Engineer: The target is the copper chaperone PCu(A)C from Betaproteobacteria, possibly just one domain of it. The site is made mostly of strands and loops.

Target sequence: MSPAPSRRALLQAGLLLCTAAVLPRARACEFFATTLRVTHPWTRATAPYADSCIVSLKIDEVASDDRLVALRSPVATGARVDGHDGVDVPIPAGRETVFGDGGPTLRLVGLRHPLEIARSYPLELVFERGGTVAATLNVDYGRFL

Starting minibinder, 66 residues: SEEKERLLRIIRRIMRRDIRRYKATDGKNYEESFKLYRALKEIARKYGLEEEFDRITDEVYREVSQ

Here is the predicted structure of the unmutated complex.
Amino acid sequence: MSPAPSRRALLQAGLLLCTAAVLPRARACEFFATTLRVTHPWTRATAPYADSCIVSLKIDEVASDDRLVALRSPVATGARVDGHDGVDVPIPAGRETVFGDGGPTLRLVGLRHPLEIARSYPLELVFERGGTVAATLNVDYGRFL
Amino acid sequence: SEEKERLLRIIRRIMRRDIRRYKATDGKNYEESFKLYRALKEIARKYGLEEEFDRITDEVYREVSQ
Repeated sequence: MSPAPSRRALLQAGLLLCTAAVLPRARACEFFATTLRVTHPWTRATAPYADSCIVSLKIDEVASDDRLVALRSPVATGARVDGHDGVDVPIPAGRETVFGDGGPTLRLVGLRHPLEIARSYPLELVFERGGTVAATLNVDYGRFL
Repeated sequence: SEEKERLLRIIRRIMRRDIRRYKATDGKNYEESFKLYRALKEIARKYGLEEEFDRITDEVYREVSQ
């Protein structure tokens, strides 16, 4: 006589599956918090003496109002938005937020080394509600002058 | 030499296709694209063509970005 799975075991399995479905996920150039998507963080290669880079990226699929409260990378000592130290940017639900291209300017500062064309570096975005997104900063094919 | 010129033509064709696709897909294939770039640059370097490779990359990037 084989025991059937208990109702508790089935409910626990269902809960684990639901919990796994809400965890952040990543795809190629798309990186996900539970409540939003970060798409294609990129920058240009830096001149040998440059100590900062402008980070371009898009945030969309925003389920509820949030805030970007930190931008971090092992390649830099800090970050700025529009020339101000630190990062504190509202991310409205139901809208797309584009950094670069006429939007707010994100900048990594205190670069520890130049950033090279066609290389990727770790980038973390910290959201007040969405949590920490482990993303990748891509150095685009554009060359410094 | 003819061999170097042939290699550069092949490299240009590959880079044009790859950079065009990378930009059209907003970098979704960046891992494969970046790996290909680095491999081709290393080949070019081994044959003394790194400067030409960089020039090709700049030209293709401008072309795709117009």

How does this binder sit?

Analyst: Its three helices gather around target Tyr141, with further contacts at target His40, Ala118 and Arg143. Every structure and outcome here reflects a computer prediction, not a laboratory measurement.

Engineer: Each round changes the best design so far and is compared with it. What does Lys23Arg/Asp54Glu do to the binder?

Analyst: It is predicted to impair binding severely. Binder Lys23 and Asp54 originally form salt bridges with target Asp140 and Arg143, respectively. Both replacements preserve charge, yet no reliable pose emerges, so side-chain length or shape may matter.

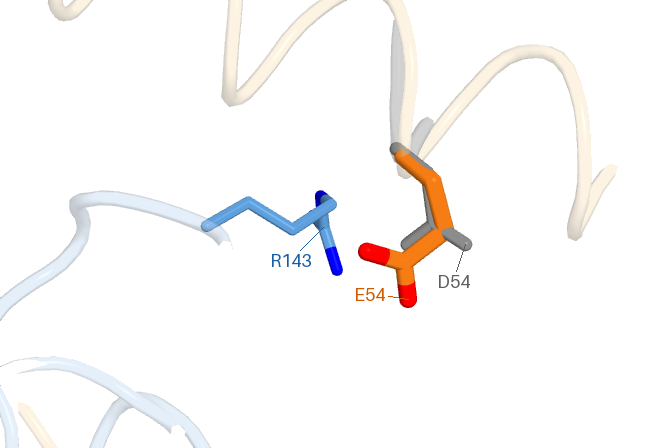
Asp54Glu beside target Arg143, overlaid on the earlier pose, with the old side chain gray, the new one orange and the target blue. Dashes in these pictures mark polar contacts in a single prediction; only those that persist from model to model count as bonds in the text.

Engineer: What about Tyr22Lys/Tyr30Phe?

Analyst: That is expected to be a much weaker binder, and its placement is uncertain. Lysine removes a ring resting on target Tyr141, while phenylalanine lacks the hydroxyl that probably bonds to target Thr136. Either loss could be responsible.

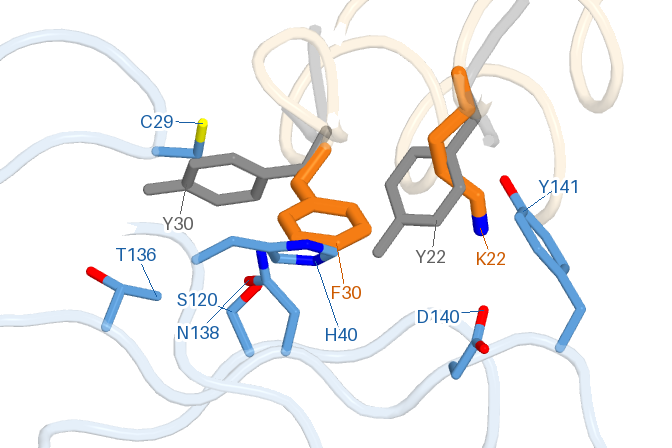
Tyr22Lys/Tyr30Phe among target Cys29, His40, Thr136, Asn138 and Tyr141.

Engineer: And Lys28Glu/Phe34Ser, in the second helix?

Analyst: This pair is predicted to boost binding greatly, and both replacements carry forward. Binder position 28 gives up a salt bridge with target Glu30. Bulky Phe34 becomes a serine that still touches target Ala118 and makes a backbone hydrogen bond with target Tyr141. The binder shifts: its Tyr22 switches hydrogen bonds from target His40 to Asp140, and its Tyr30 moves from target Cys29 and Thr136 toward Ala118 and Arg119. The smaller side chain may allow a snugger fit, though neither replacement is tested alone.

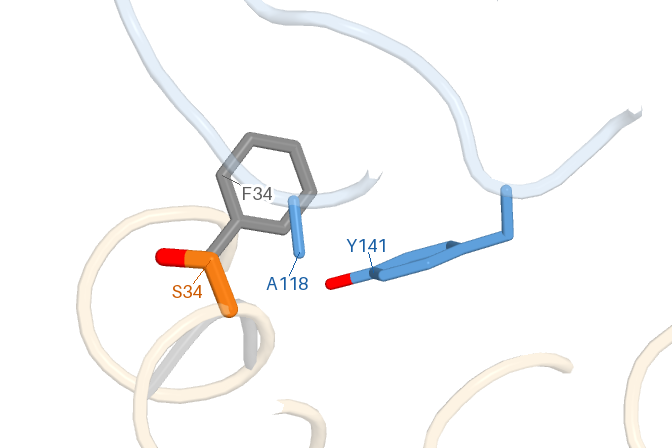
Phe34Ser with target Ala118 and Tyr141.

Engineer: From that design, how does Leu7Lys/Thr57Gln fare?

Analyst: It is predicted to bind far worse, with no dependable pose. Binder Leu7 has no lasting target contact and Thr57 only grazes target Tyr141, so the contacts leave this unexplained.

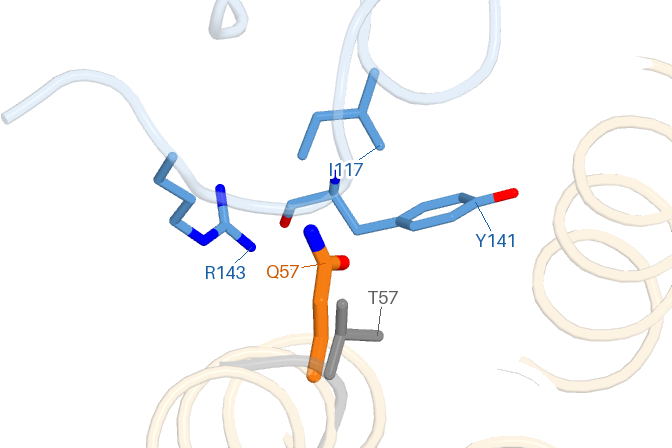
Thr57Gln near target Ile117, Tyr141 and Arg143.

Engineer: What follows from Asp26Gln/Tyr37Lys?

Analyst: Affinity is expected to fall sharply, and the binder cannot be placed reliably. Its loop residue Asp26 normally hydrogen-bonds to target His40, while its Tyr37 lies against target Ile117, Ala118 and Tyr141. Charged lysine plausibly suits that largely nonpolar patch poorly.

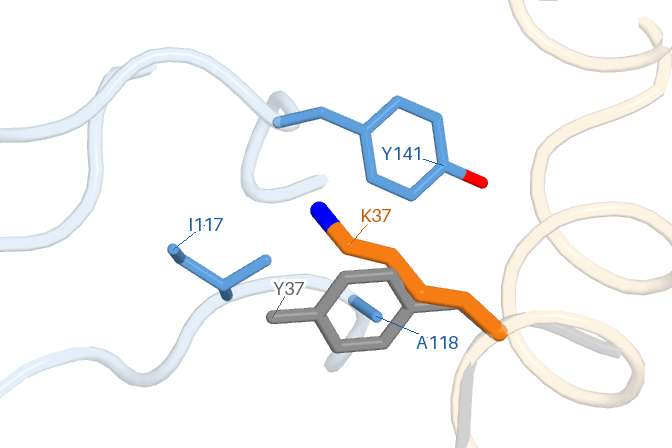
Tyr37Lys facing target Ile117, Ala118 and Tyr141.

Engineer: Suppose the pair is Glu3Gln/Asp26Gln?

Analyst: That is predicted to diminish binding. Binder position 3 stays off the interface. Gln26 keeps the backbone hydrogen bond to target His40 but loses the side-chain bond and packing, perhaps because it is too long. A new salt bridge from binder Glu28 to target Arg25 apparently fails to compensate.

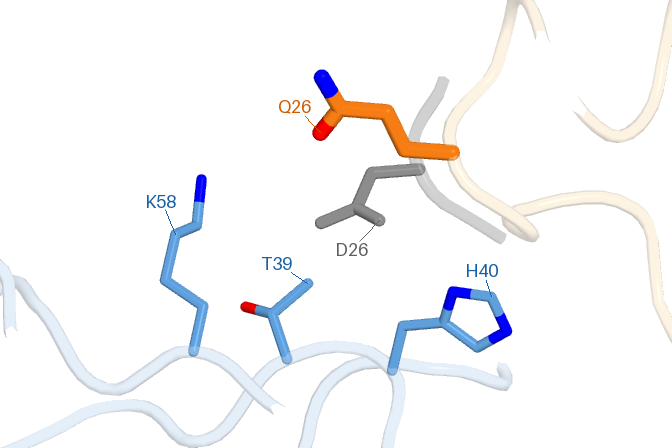
Asp26Gln with target Thr39, His40 and Lys58.

Engineer: And Lys4Arg/Asp26Ser?

Analyst: A weaker binder is expected here too. Position 4 has no stable target contact, and serine retains only the backbone bond to target His40. Both a longer and a shorter neutral side chain fall short, suggesting that aspartate's shape or charge helps.

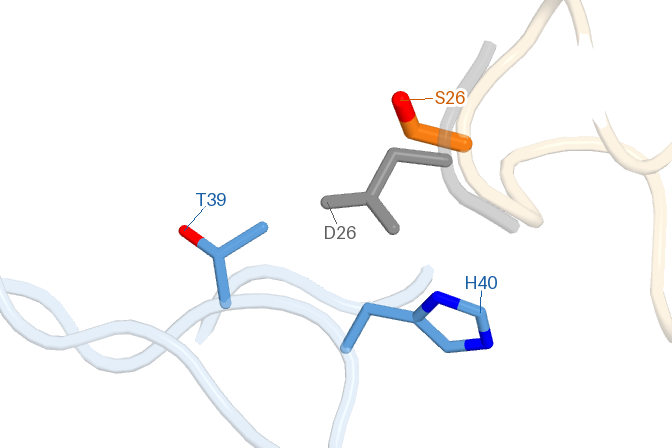
Asp26Ser beside target Thr39 and His40.

Engineer: What happens with Glu28Val/Asp58Gly?

Analyst: It is expected to reduce affinity substantially. Binder position 28 merely brushes the target either way. Glycine at 58 abandons the salt bridge and packing with target Arg143, and its flexibility may also loosen the third helix.

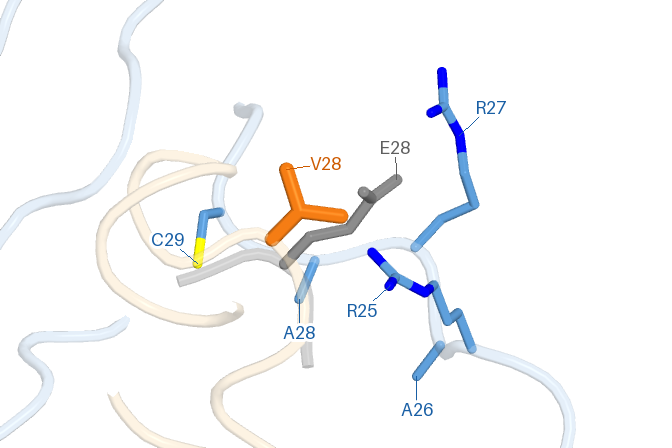
Glu28Val alongside target Arg25 through Cys29.

Engineer: How about Arg21Met/Lys23Arg, in the first helix?

Analyst: Predicted binding is essentially unchanged, so the pair is not kept. Met21 skims target Arg25, and Arg23 loses a faint contact with target Asp140. Binder Asp26 also loses its side-chain bond and packing with target His40, so those losses are not always costly.

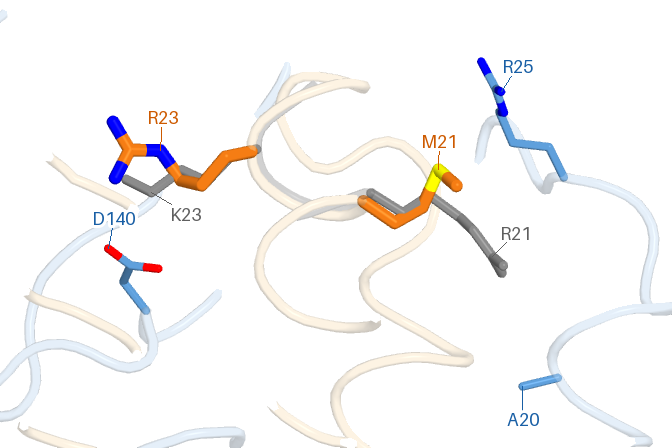
Arg21Met/Lys23Arg with target Ala20, Arg25 and Asp140.

Engineer: What does Arg21Ile/Tyr22Arg give?

Analyst: The variant is predicted to bind much worse. Ile21 stays clear of the target. Arg22 forms a salt bridge with target Asp140, but the ring's packing on target His40 and Tyr141 disappears, as do binder Ser33's hydrogen bonds to that tyrosine. A charge pair seems a poor substitute for aromatic packing here.

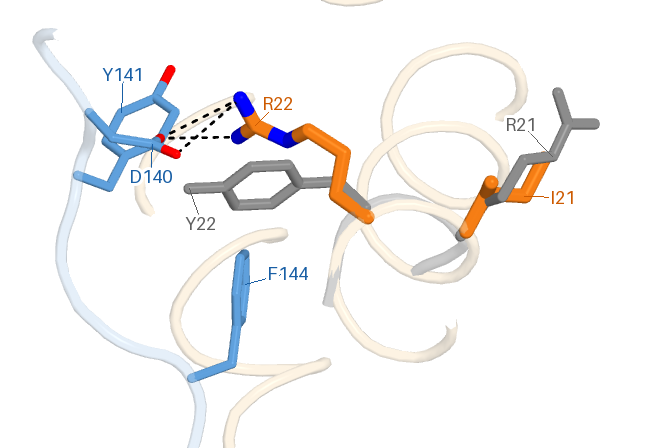
Arg21Ile/Tyr22Arg near target Asp140, Tyr141 and Phe144.

Engineer: And Lys23Asn/Tyr61Gln?

Analyst: Binding is predicted to be heavily impaired, with no trustworthy pose. Binder Lys23 hardly reaches the target, whereas Tyr61 covers target Asp140, Tyr141 and Gly142 and hydrogen-bonds to Asp140. Losing that ring is the likelier cause.

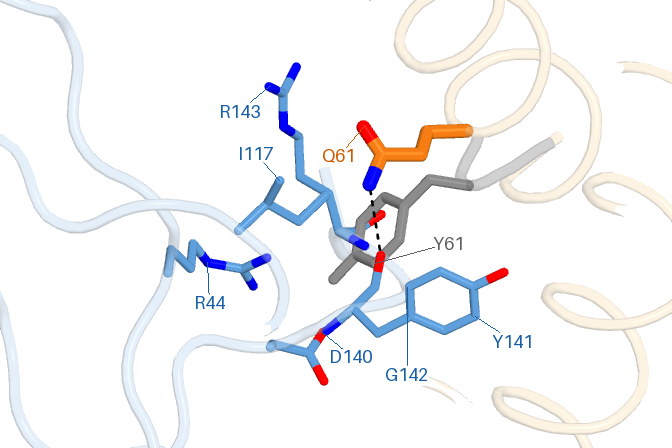
Tyr61Gln among target Arg44, Asp140, Tyr141 and Gly142.

Engineer: Where does Arg38Gln/Ala39Glu lead?

Analyst: It is expected to reduce affinity. Glutamine removes a positive charge near target Arg119 and keeps the bond to target Ala118's backbone, but no longer leans on Arg119. Binder Glu39 only grazes target Leu16. The lost packing may outweigh any relief from repulsion.

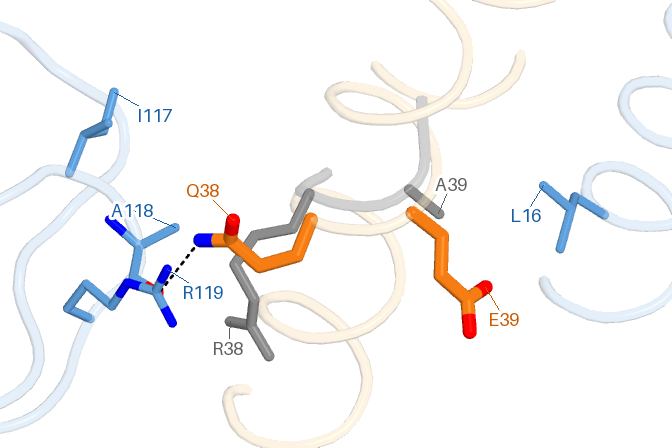
Arg38Gln/Ala39Glu with target Leu16, Ile117, Ala118 and Arg119.

Engineer: What about Asp26Ser/Tyr30Arg?

Analyst: A far weaker binder is expected, without a settled pose. Binder Tyr30 nestles against target Ala118, Asn138, Val139 and Tyr141, bonding to the backbones of target Arg119 and Val139. Flexible, charged arginine probably cannot reproduce that fit, adding to any cost of Ser26.

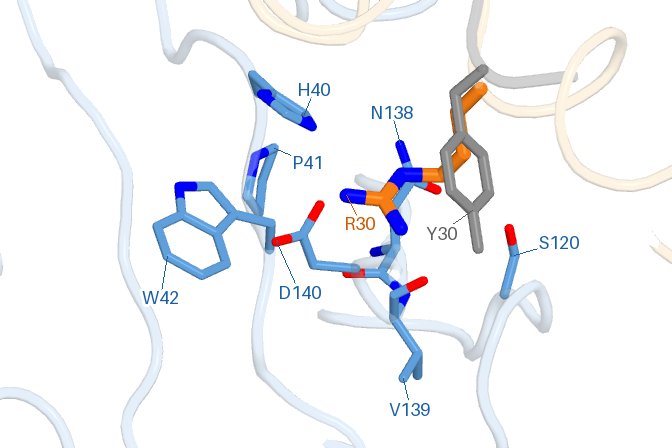
Tyr30Arg near target His40, Trp42, Ser120, Asn138 and Val139.

Engineer: How does Tyr22His/Tyr37Val compare?

Analyst: It is predicted to diminish binding drastically, and no convincing arrangement appears. Both binder tyrosines touch target Tyr141, so smaller side chains may leave it poorly enclosed.

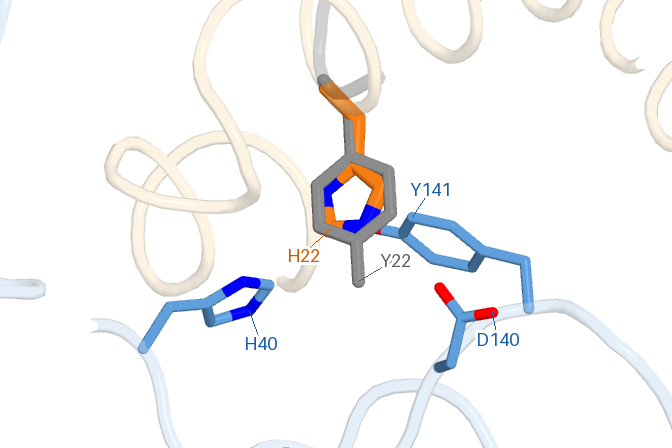
Tyr22His beside target His40, Asp140 and Tyr141.

Engineer: And Lys4Gln/Asp58Glu?

Analyst: This is predicted to bind far worse. Gln4 remains outside the interface, and Glu58 keeps both packing and salt bridge with target Arg143. Only binder Asp26's packing on target His40 goes, which hardly explains so large a drop.

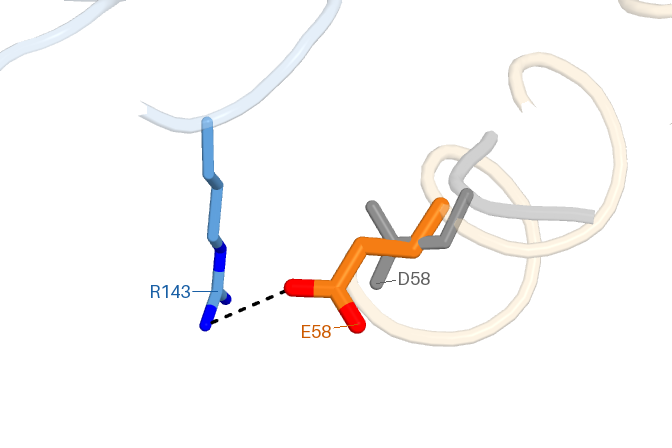
Asp58Glu with target Arg143.

Engineer: What comes of Glu31Asp/Leu36Phe?

Analyst: The pair is expected to enhance affinity, and it becomes part of the best design so far. Neither second-helix position holds a steady target contact before or after, although binder Tyr61 gains packing against target Arg44. A subtle adjustment between helices is possible, but the contacts do not establish a cause.

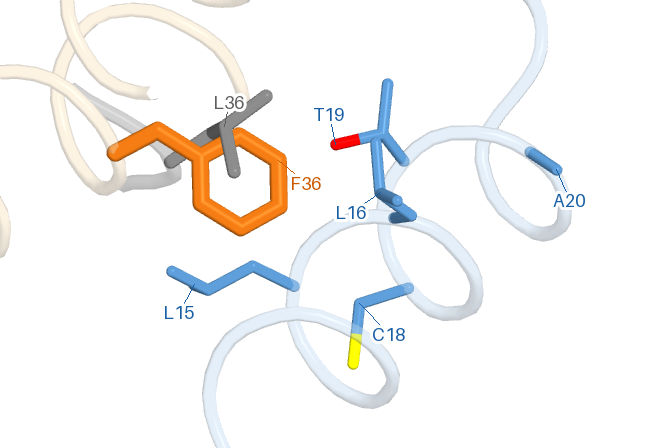
Leu36Phe with target Leu15, Leu16, Cys18, Thr19 and Ala20.

Engineer: On that background, what does Tyr30His/Ser33Met do?

Analyst: It is predicted to impair binding greatly. His30 finds hydrogen bonds to target Ser120 and Asn138 but stops packing against target Val139 and Tyr141. Met33 touches target Tyr141 without serine's hydrogen bonds. The new contacts seemingly cannot replace the old network around that ring.

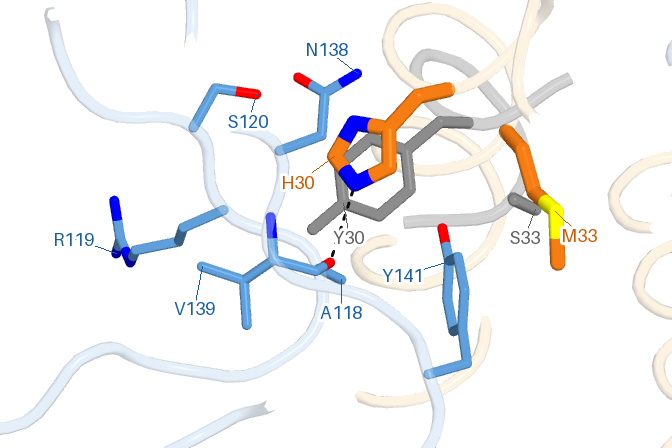
Tyr30His/Ser33Met among target Ala118, Ser120, Asn138, Val139 and Tyr141.

Engineer: And Arg21Glu/Tyr61Trp?

Analyst: That is expected to be a much weaker binder. Position 21 still lacks a stable contact. Tryptophan covers target Asp140 through Gly142 but loses the hydrogen bonds to target Arg44 and Asp140. The pose shifts, and binder Tyr22 and Asp26 lose hydrogen bonds too. This suggests that position 61 benefits from tyrosine's hydroxyl as well as its ring.

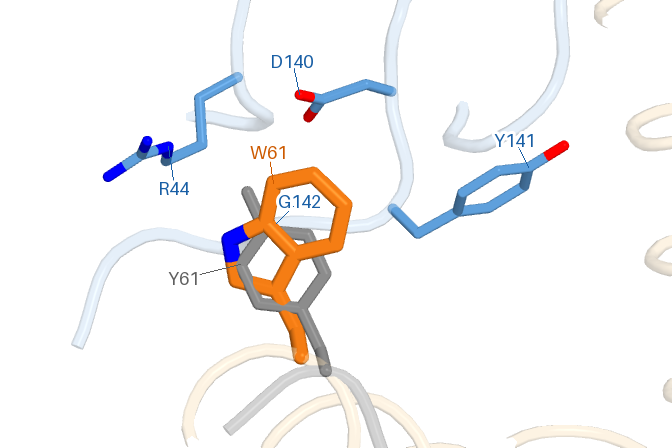
Tyr61Trp beside target Arg44, Asp140, Tyr141 and Gly142.

Engineer: Which design is best overall?

Analyst: The one carrying Lys28Glu/Glu31Asp/Phe34Ser/Leu36Phe. It is predicted to bind far better than the start, with a confidently modelled interface.

Final sequence: SEEKERLLRIIRRIMRRDIRRYKATDGENYDESSKFYRALKEIARKYGLEEEFDRITDEVYREVSQ

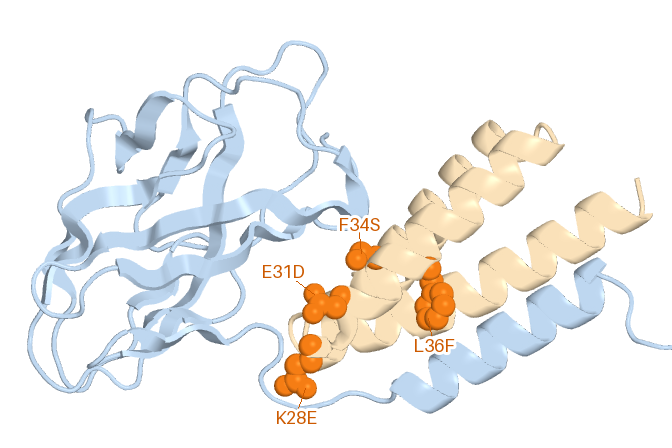
The final complex, with the target pale blue, the binder pale orange and side chains that differ from the start as orange spheres.

Engineer: So what does this target want from a binder?

Analyst: The predictions favor surrounding target Tyr141 with binder Ile19 and tyrosines at 22, 30, 37 and 61, alongside small, hydrogen-bonding serines at 33 and 34. At the edges, they favor binder Asp26 against target His40, binder Arg38 against target Ala118 and Arg119, and short acidic side chains, Asp54 and Asp58, facing target Arg143.

Because the replacements come in pairs, each preference is an inference. Still, the predictions argue against exchanging those tyrosines, even for other rings, putting bulk at 33 or 34, or assuming that glutamate can stand in for aspartate because the charge matches.